Interviewer: The target is an HTH cro/C1-type domain-containing protein from Piscirickettsiaceae: MPLAKRMRRYMQIKNLSAQEVAEKCGIPLSELQNFLDGIGAIDSMHFETLNSIWPELVAYTFNVDASVCTDFPITKH

The starting minibinder is: ERERERERERRRLEARLKRIKRFLKKSKKLLKKYKKGKVSKRKVLIYALIGIQGYIDLLSSIEDPDFEDIKKELDEVLDELNEIIKEVLQ

The two are predicted to dock like this:
């Protein structure tokens, strides 16, 4: 499952808007919305900030608690 | 003018690579603490995965062969991040 789809699912379950997440974490709304729409990425420093403020959101997004690593290692190009 | 633009692009890519290398260094530090029982498996995995996400994003923006050296360094960072994840999941 793509990371963006998982983050959207968590936000839907928790009734969080993209604006609320962006404001709380200091992430540009357009950056977050582009990531959620599957057309952009979240900067790694912003992802670190997300993890600091909402570790449960990041853990769900990466599916860390559910043996998520069947997709590793990542193939080089 | 064109040469100046290429140099600016190289500096931007190098700065982004440096940030991903910082995540690798932090992941290595956390791995050592994990082996001592001082941090959770979850914490090591999340930091390494953030680094891998940075790799994917940066790699997608490198298409110019003038930056093949940067791409090679980036691929080495990915190898090390994958090894950290493999060690944590054993």

Designer: All structures and binding effects here are computational predictions, with no experimental measurements behind them.

Interviewer: The first trial is Ile46→Trp/Leu59→Pro in the binder's second helix. Ile46 rests on target Ala59; Leu59 has no lasting contact. Does the variant at least match the starting design?

Designer: No, it is predicted to fall short, with no reliable binding mode. Tryptophan may crowd the interface, or proline may disrupt the helix.

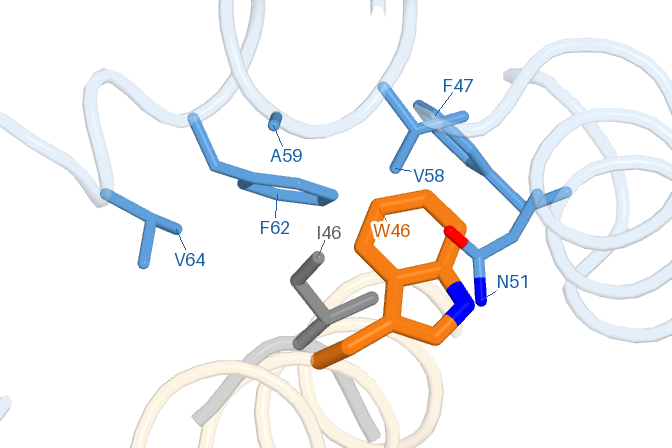
Binder Ile46→Trp overlaid on the earlier pose near target Val58, Ala59 and Val64, with the old side chain gray, the new orange and target residues blue. Each close-up shows one of several predicted models, with close polar atoms joined by dashes; some don't hold up in repeat predictions, and the text doesn't count them.

Interviewer: Binder Tyr47 lies against target Glu48 and hydrogen-bonds to it. Should we expect Tyr47→Lys to help?

Designer: No, expect a decline. The model cannot place the binder confidently. Lysine offers a complementary charge, but apparently cannot replace the ring and its hydroxyl.

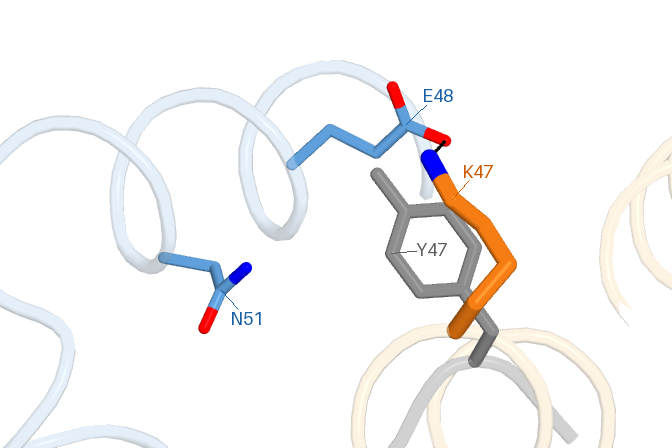
Binder Tyr47→Lys beside target Glu48 and Asn51.

Interviewer: Binder Arg19 forms a salt bridge with target Asp43 and touches Met45; binder Asp57 touches target Ala41. True or false: Arg19→Asp/Asp57→Asn weakens binding.

Designer: False; predicted binding improves, and this becomes the running best. Asp19 makes no stable contact, while Asn57 stays on Ala41. Removing a charge beside alanine might help, but neither substitution is tested alone.

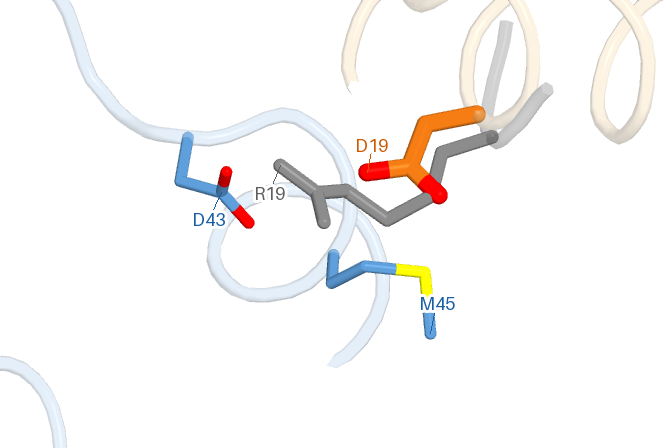
Binder Arg19→Asp near target Asp43 and Met45.

Interviewer: Binder Leu49 nestles against target Phe62 and Phe72, and binder Ile50 against target Ser44, Phe47 and Phe62. Does Leu49→Gln/Ile50→Phe hold up against the running best?

Designer: No, it falls far short in the prediction, without a dependable pose. Added polarity and added bulk could each disturb this aromatic patch.

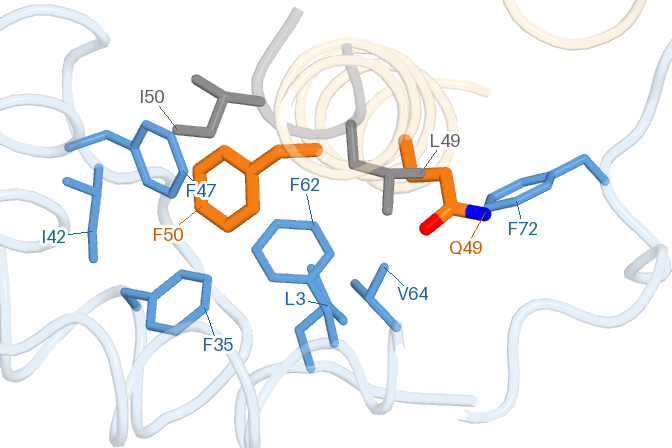
Binder Leu49→Gln/Ile50→Phe near target Phe47, Phe62 and Phe72.

Interviewer: Binder Lys26 starts out paired with target Glu48, and binder Ile52 touches target Phe72. Would Lys26→Gln/Ile52→Val be an improvement?

Designer: No, expect weaker binding. Gln26 has no regular partner, and Val52 meets target Ile74 instead. The lost salt bridge or the smaller hydrophobic side chain could be responsible.

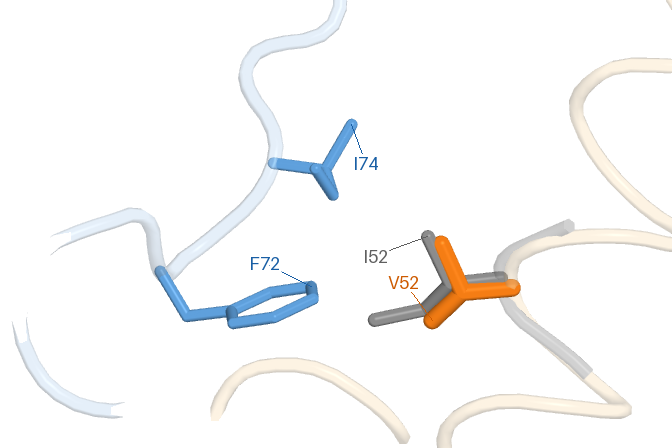
Binder Ile52→Val beside target Phe72 and Ile74.

Interviewer: Binder Arg42 forms a salt bridge with target Asp65, and Tyr47 still holds target Glu48. True or false: Arg42→Val/Tyr47→Lys binds less well than the running best.

Designer: True, the predicted loss is large, and no convincing complex emerges. Lys47 was already harmful alone, so valine's share is unclear.

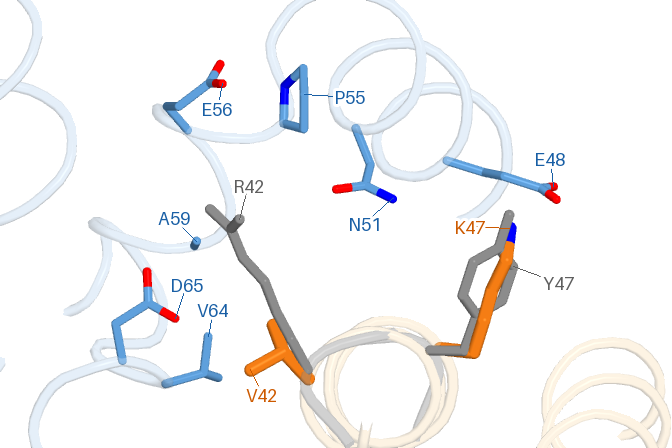
Binder Arg42→Val/Tyr47→Lys overlaid on the earlier pose near target Glu48 and Asp65.

Interviewer: In the binder's third helix, Lys71 hydrogen-bonds to the backbone of target His77, and Asn82 grazes target Ile74. Is Lys71→Asp/Asn82→Met at least as good as the running best?

Designer: No, it is predicted to be worse. Neither new residue holds a contact, and binder Arg42 switches from target Asp65 to Glu56. Aspartate cannot donate lysine's hydrogen bond, which may contribute.

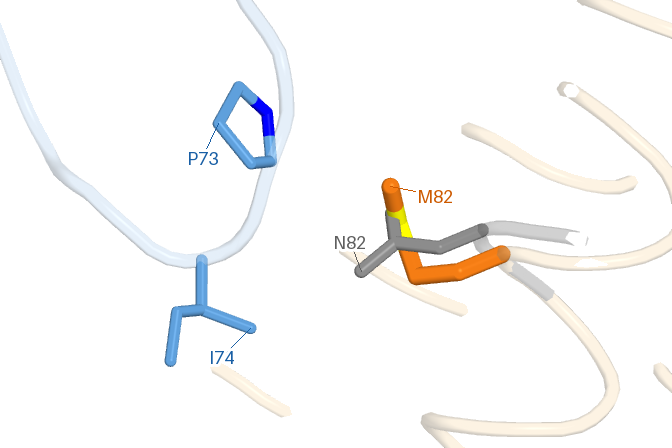
Binder Asn82→Met near target Pro73 and Ile74.

Interviewer: Binder Phe23 covers target Ser44 and Glu48, while Leu49 meets target Phe62 and Phe72. Should Phe23→Lys/Leu49→Glu improve matters?

Designer: No, expect a steep decline, with the binder's placement uncertain. Both substitutions put charges where nonpolar side chains packed, and shedding water from those charges is probably costly.

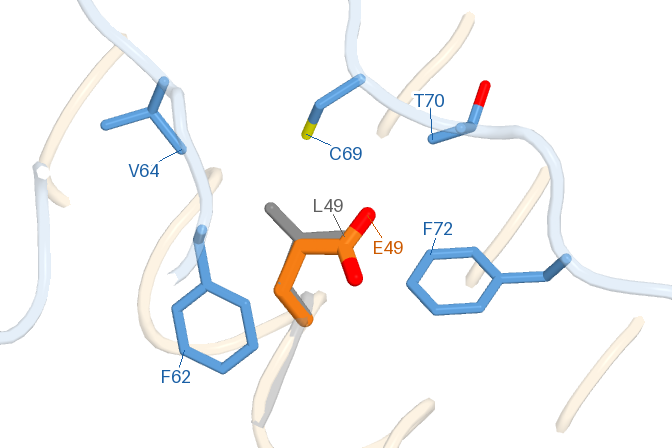
Binder Leu49→Glu overlaid on the earlier pose near target Phe62 and Phe72.

Interviewer: Take Arg42→Ile/Asp75→Tyr. Binder Arg42 pairs with target Asp65, and binder Asp75 only brushes target Lys76. True or false: binding suffers.

Designer: True, the modelled binding is far poorer and lacks a trustworthy pose. Both substitutions remove a charge near an opposite one, but their effects cannot be separated.

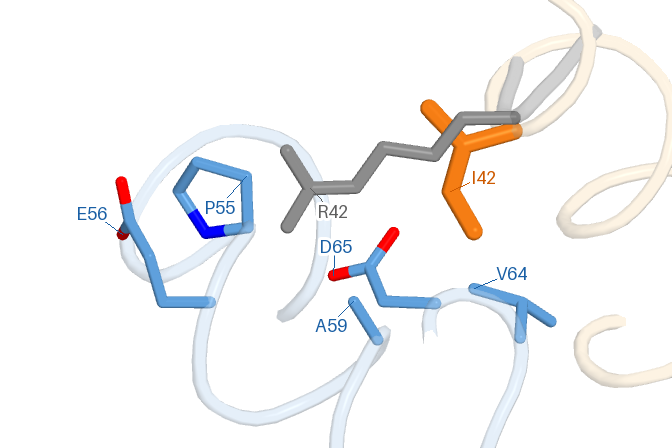
Binder Arg42→Ile overlaid on the earlier pose near target Glu56 and Asp65.

Interviewer: With binder Leu49 on target Phe62 and Phe72, and binder Lys71 bonded to target His77, does Leu49→Phe/Lys71→Glu match the running best?

Designer: No, it is predicted to fall well short, with no settled pose. The ring may be too bulky, although glutamate also removes a hydrogen-bond donor.

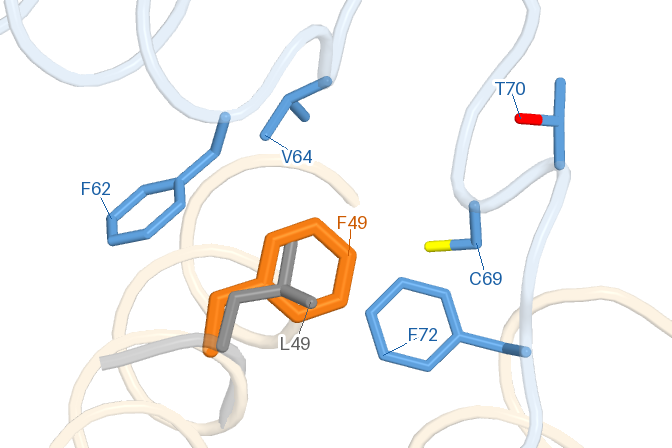
Binder Leu49→Phe near target Phe62, Val64 and Phe72.

Interviewer: Binder Tyr55 has no persistent target contact, and Asn82 just skims target Ile74. Should we expect a gain from Tyr55→Ala/Asn82→Pro?

Designer: No, expect no meaningful change, so the running best stays. Neither new residue engages the target. Both positions seem peripheral, although tolerating proline in a helix is surprising.

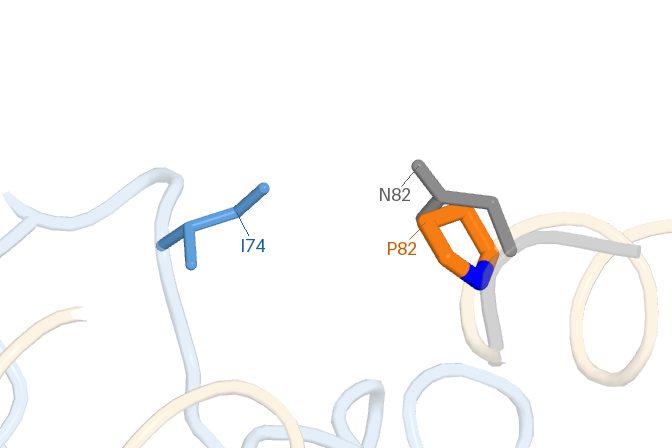
Binder Asn82→Pro near target Ile74.

Interviewer: Binder Leu49 and Ile52 both touch target Phe72, and Leu49 also touches Phe62. True or false: Leu49→Asn/Ile52→Arg binds less well.

Designer: False; it is predicted to bind better, and both substitutions carry forward. Asn49 keeps Phe62, and Arg52 lies along target Ile74, presumably using its hydrocarbon stem. Binder Arg42 adds a salt bridge to target Glu56. The contacts don't reveal which substitution helps.

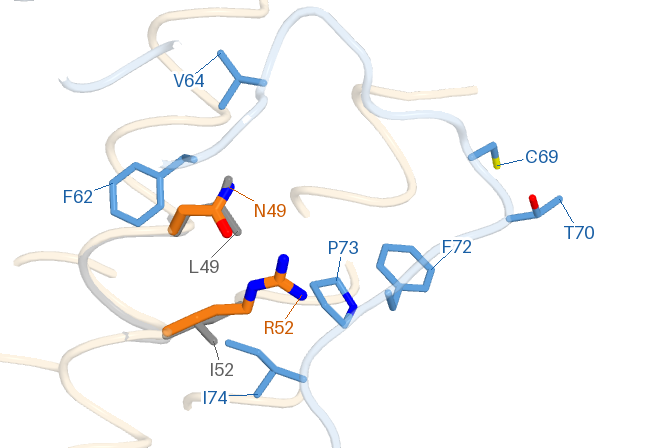
Binder Leu49→Asn/Ile52→Arg near target Phe62, Phe72 and Ile74.

Interviewer: Arg22, in the binder's first helix, has no consistent target partner. Does Arg22→Tyr equal the running best?

Designer: Yes, and the prediction puts it ahead, making it the new running best. Tyr22 rests on target Met45 and Glu48 and hydrogen-bonds to Glu48. That added grip probably explains the gain, even though binder Asp19 now sits near the like-charged target Asp43.

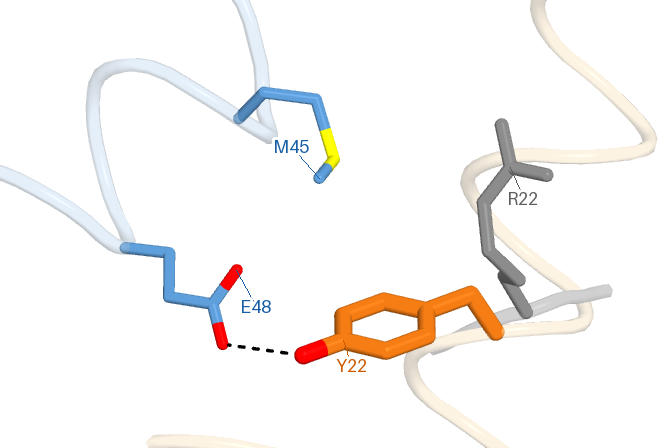
Binder Arg22→Tyr beside target Met45 and Glu48.

Interviewer: Binder Arg42 now bridges target Glu56 and Asp65 and touches Ala59. Binder Ile50 sits on target Ser44, Phe47 and Phe62. Should Arg42→Ala/Ile50→Leu help?

Designer: No, expect a large decline. Ala42 loses both salt bridges and scarcely reaches target Val64. Leu50 keeps the phenylalanines but trades Ser44 for Glu48. Either lost charge pairing or altered shape could matter.

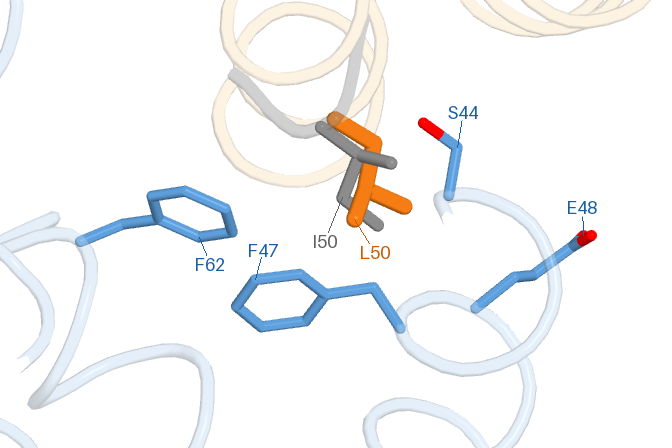
Binder Ile50→Leu among target Ser44, Phe47, Glu48 and Phe62.

Interviewer: True or false: Arg42→Ala alone, replacing that same partner of target Glu56 and Asp65, weakens binding.

Designer: False; it is predicted to bind about as well, and the running best stays. The pose shifts, and Ala42 meets target Val68. The salt bridges therefore look dispensable here, which implicates Ile50→Leu in the previous loss, at least alongside Ala42.

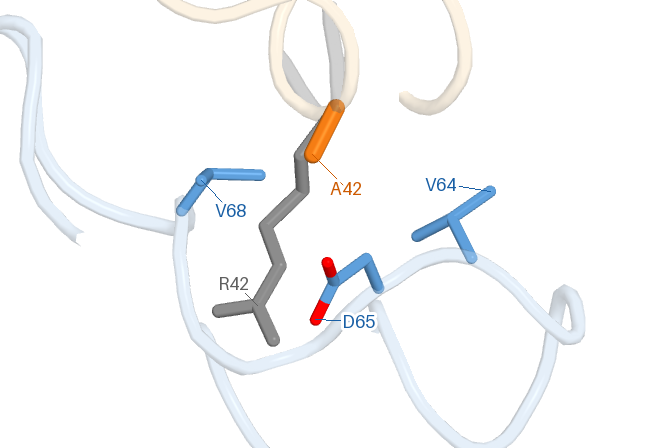
Binder Arg42→Ala near target Val64, Asp65 and Val68, with the old binder overlaid on the new pose.

Interviewer: Binder Asn49 contacts target Phe62, and binder Tyr55 lightly touches target Lys76 and His77. Is Asn49→Gln/Tyr55→Phe as good as the running best?

Designer: No, it is predicted to fall short. Gln49 keeps Phe62 and Phe55 makes no lasting contact. The pose moves, and binder Ile46 loses target Val58. Glutamine's extra length may be responsible, though the missing hydroxyl could contribute.

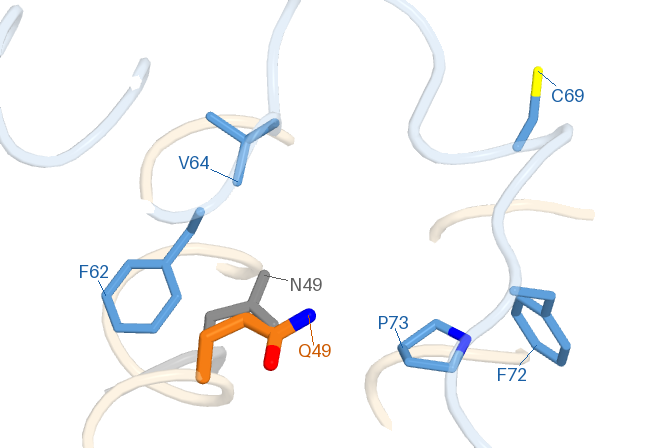
Binder Asn49→Gln near target Phe62 and Phe72.

Interviewer: Which design is best overall?

Designer: The one carrying Arg19→Asp/Arg22→Tyr/Leu49→Asn/Ile52→Arg/Asp57→Asn, predicted to bind far better than the start, with a confident interface: ERERERERERRRLEARLKDIKYFLKKSKKLLKKYKKGKVSKRKVLIYANIGRQGYINLLSSIEDPDFEDIKKELDEVLDELNEIIKEVLQ

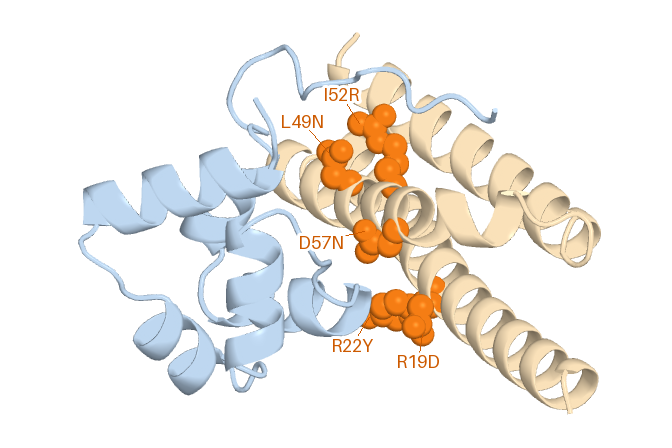
The final complex, with the target pale blue, the binder pale orange and substituted side chains as orange spheres.

Interviewer: What does this target want from a binder?

Designer: The predictions favor a closely fitted hydrophobic center: binder Ile50 on target Phe47 and Phe62, and binder Ile46 on target Val58, Ala59 and Val64. They also favor aromatic binder residues at 22, 23 and 47 around target Glu48, with both tyrosines hydrogen-bonding to it. Compact, neutral Asn49 works together with long Arg52, which reaches target Phe72 and Ile74. Salt bridges from binder positions 19 and 42 appear optional.

Avoid lysine at binder position 47, and be wary of reshaping Ile50, even to leucine. Tryptophan at 46, lysine at 23, glutamine, glutamate or phenylalanine at 49, and acids at 71 all accompany predicted losses, though only in paired substitutions.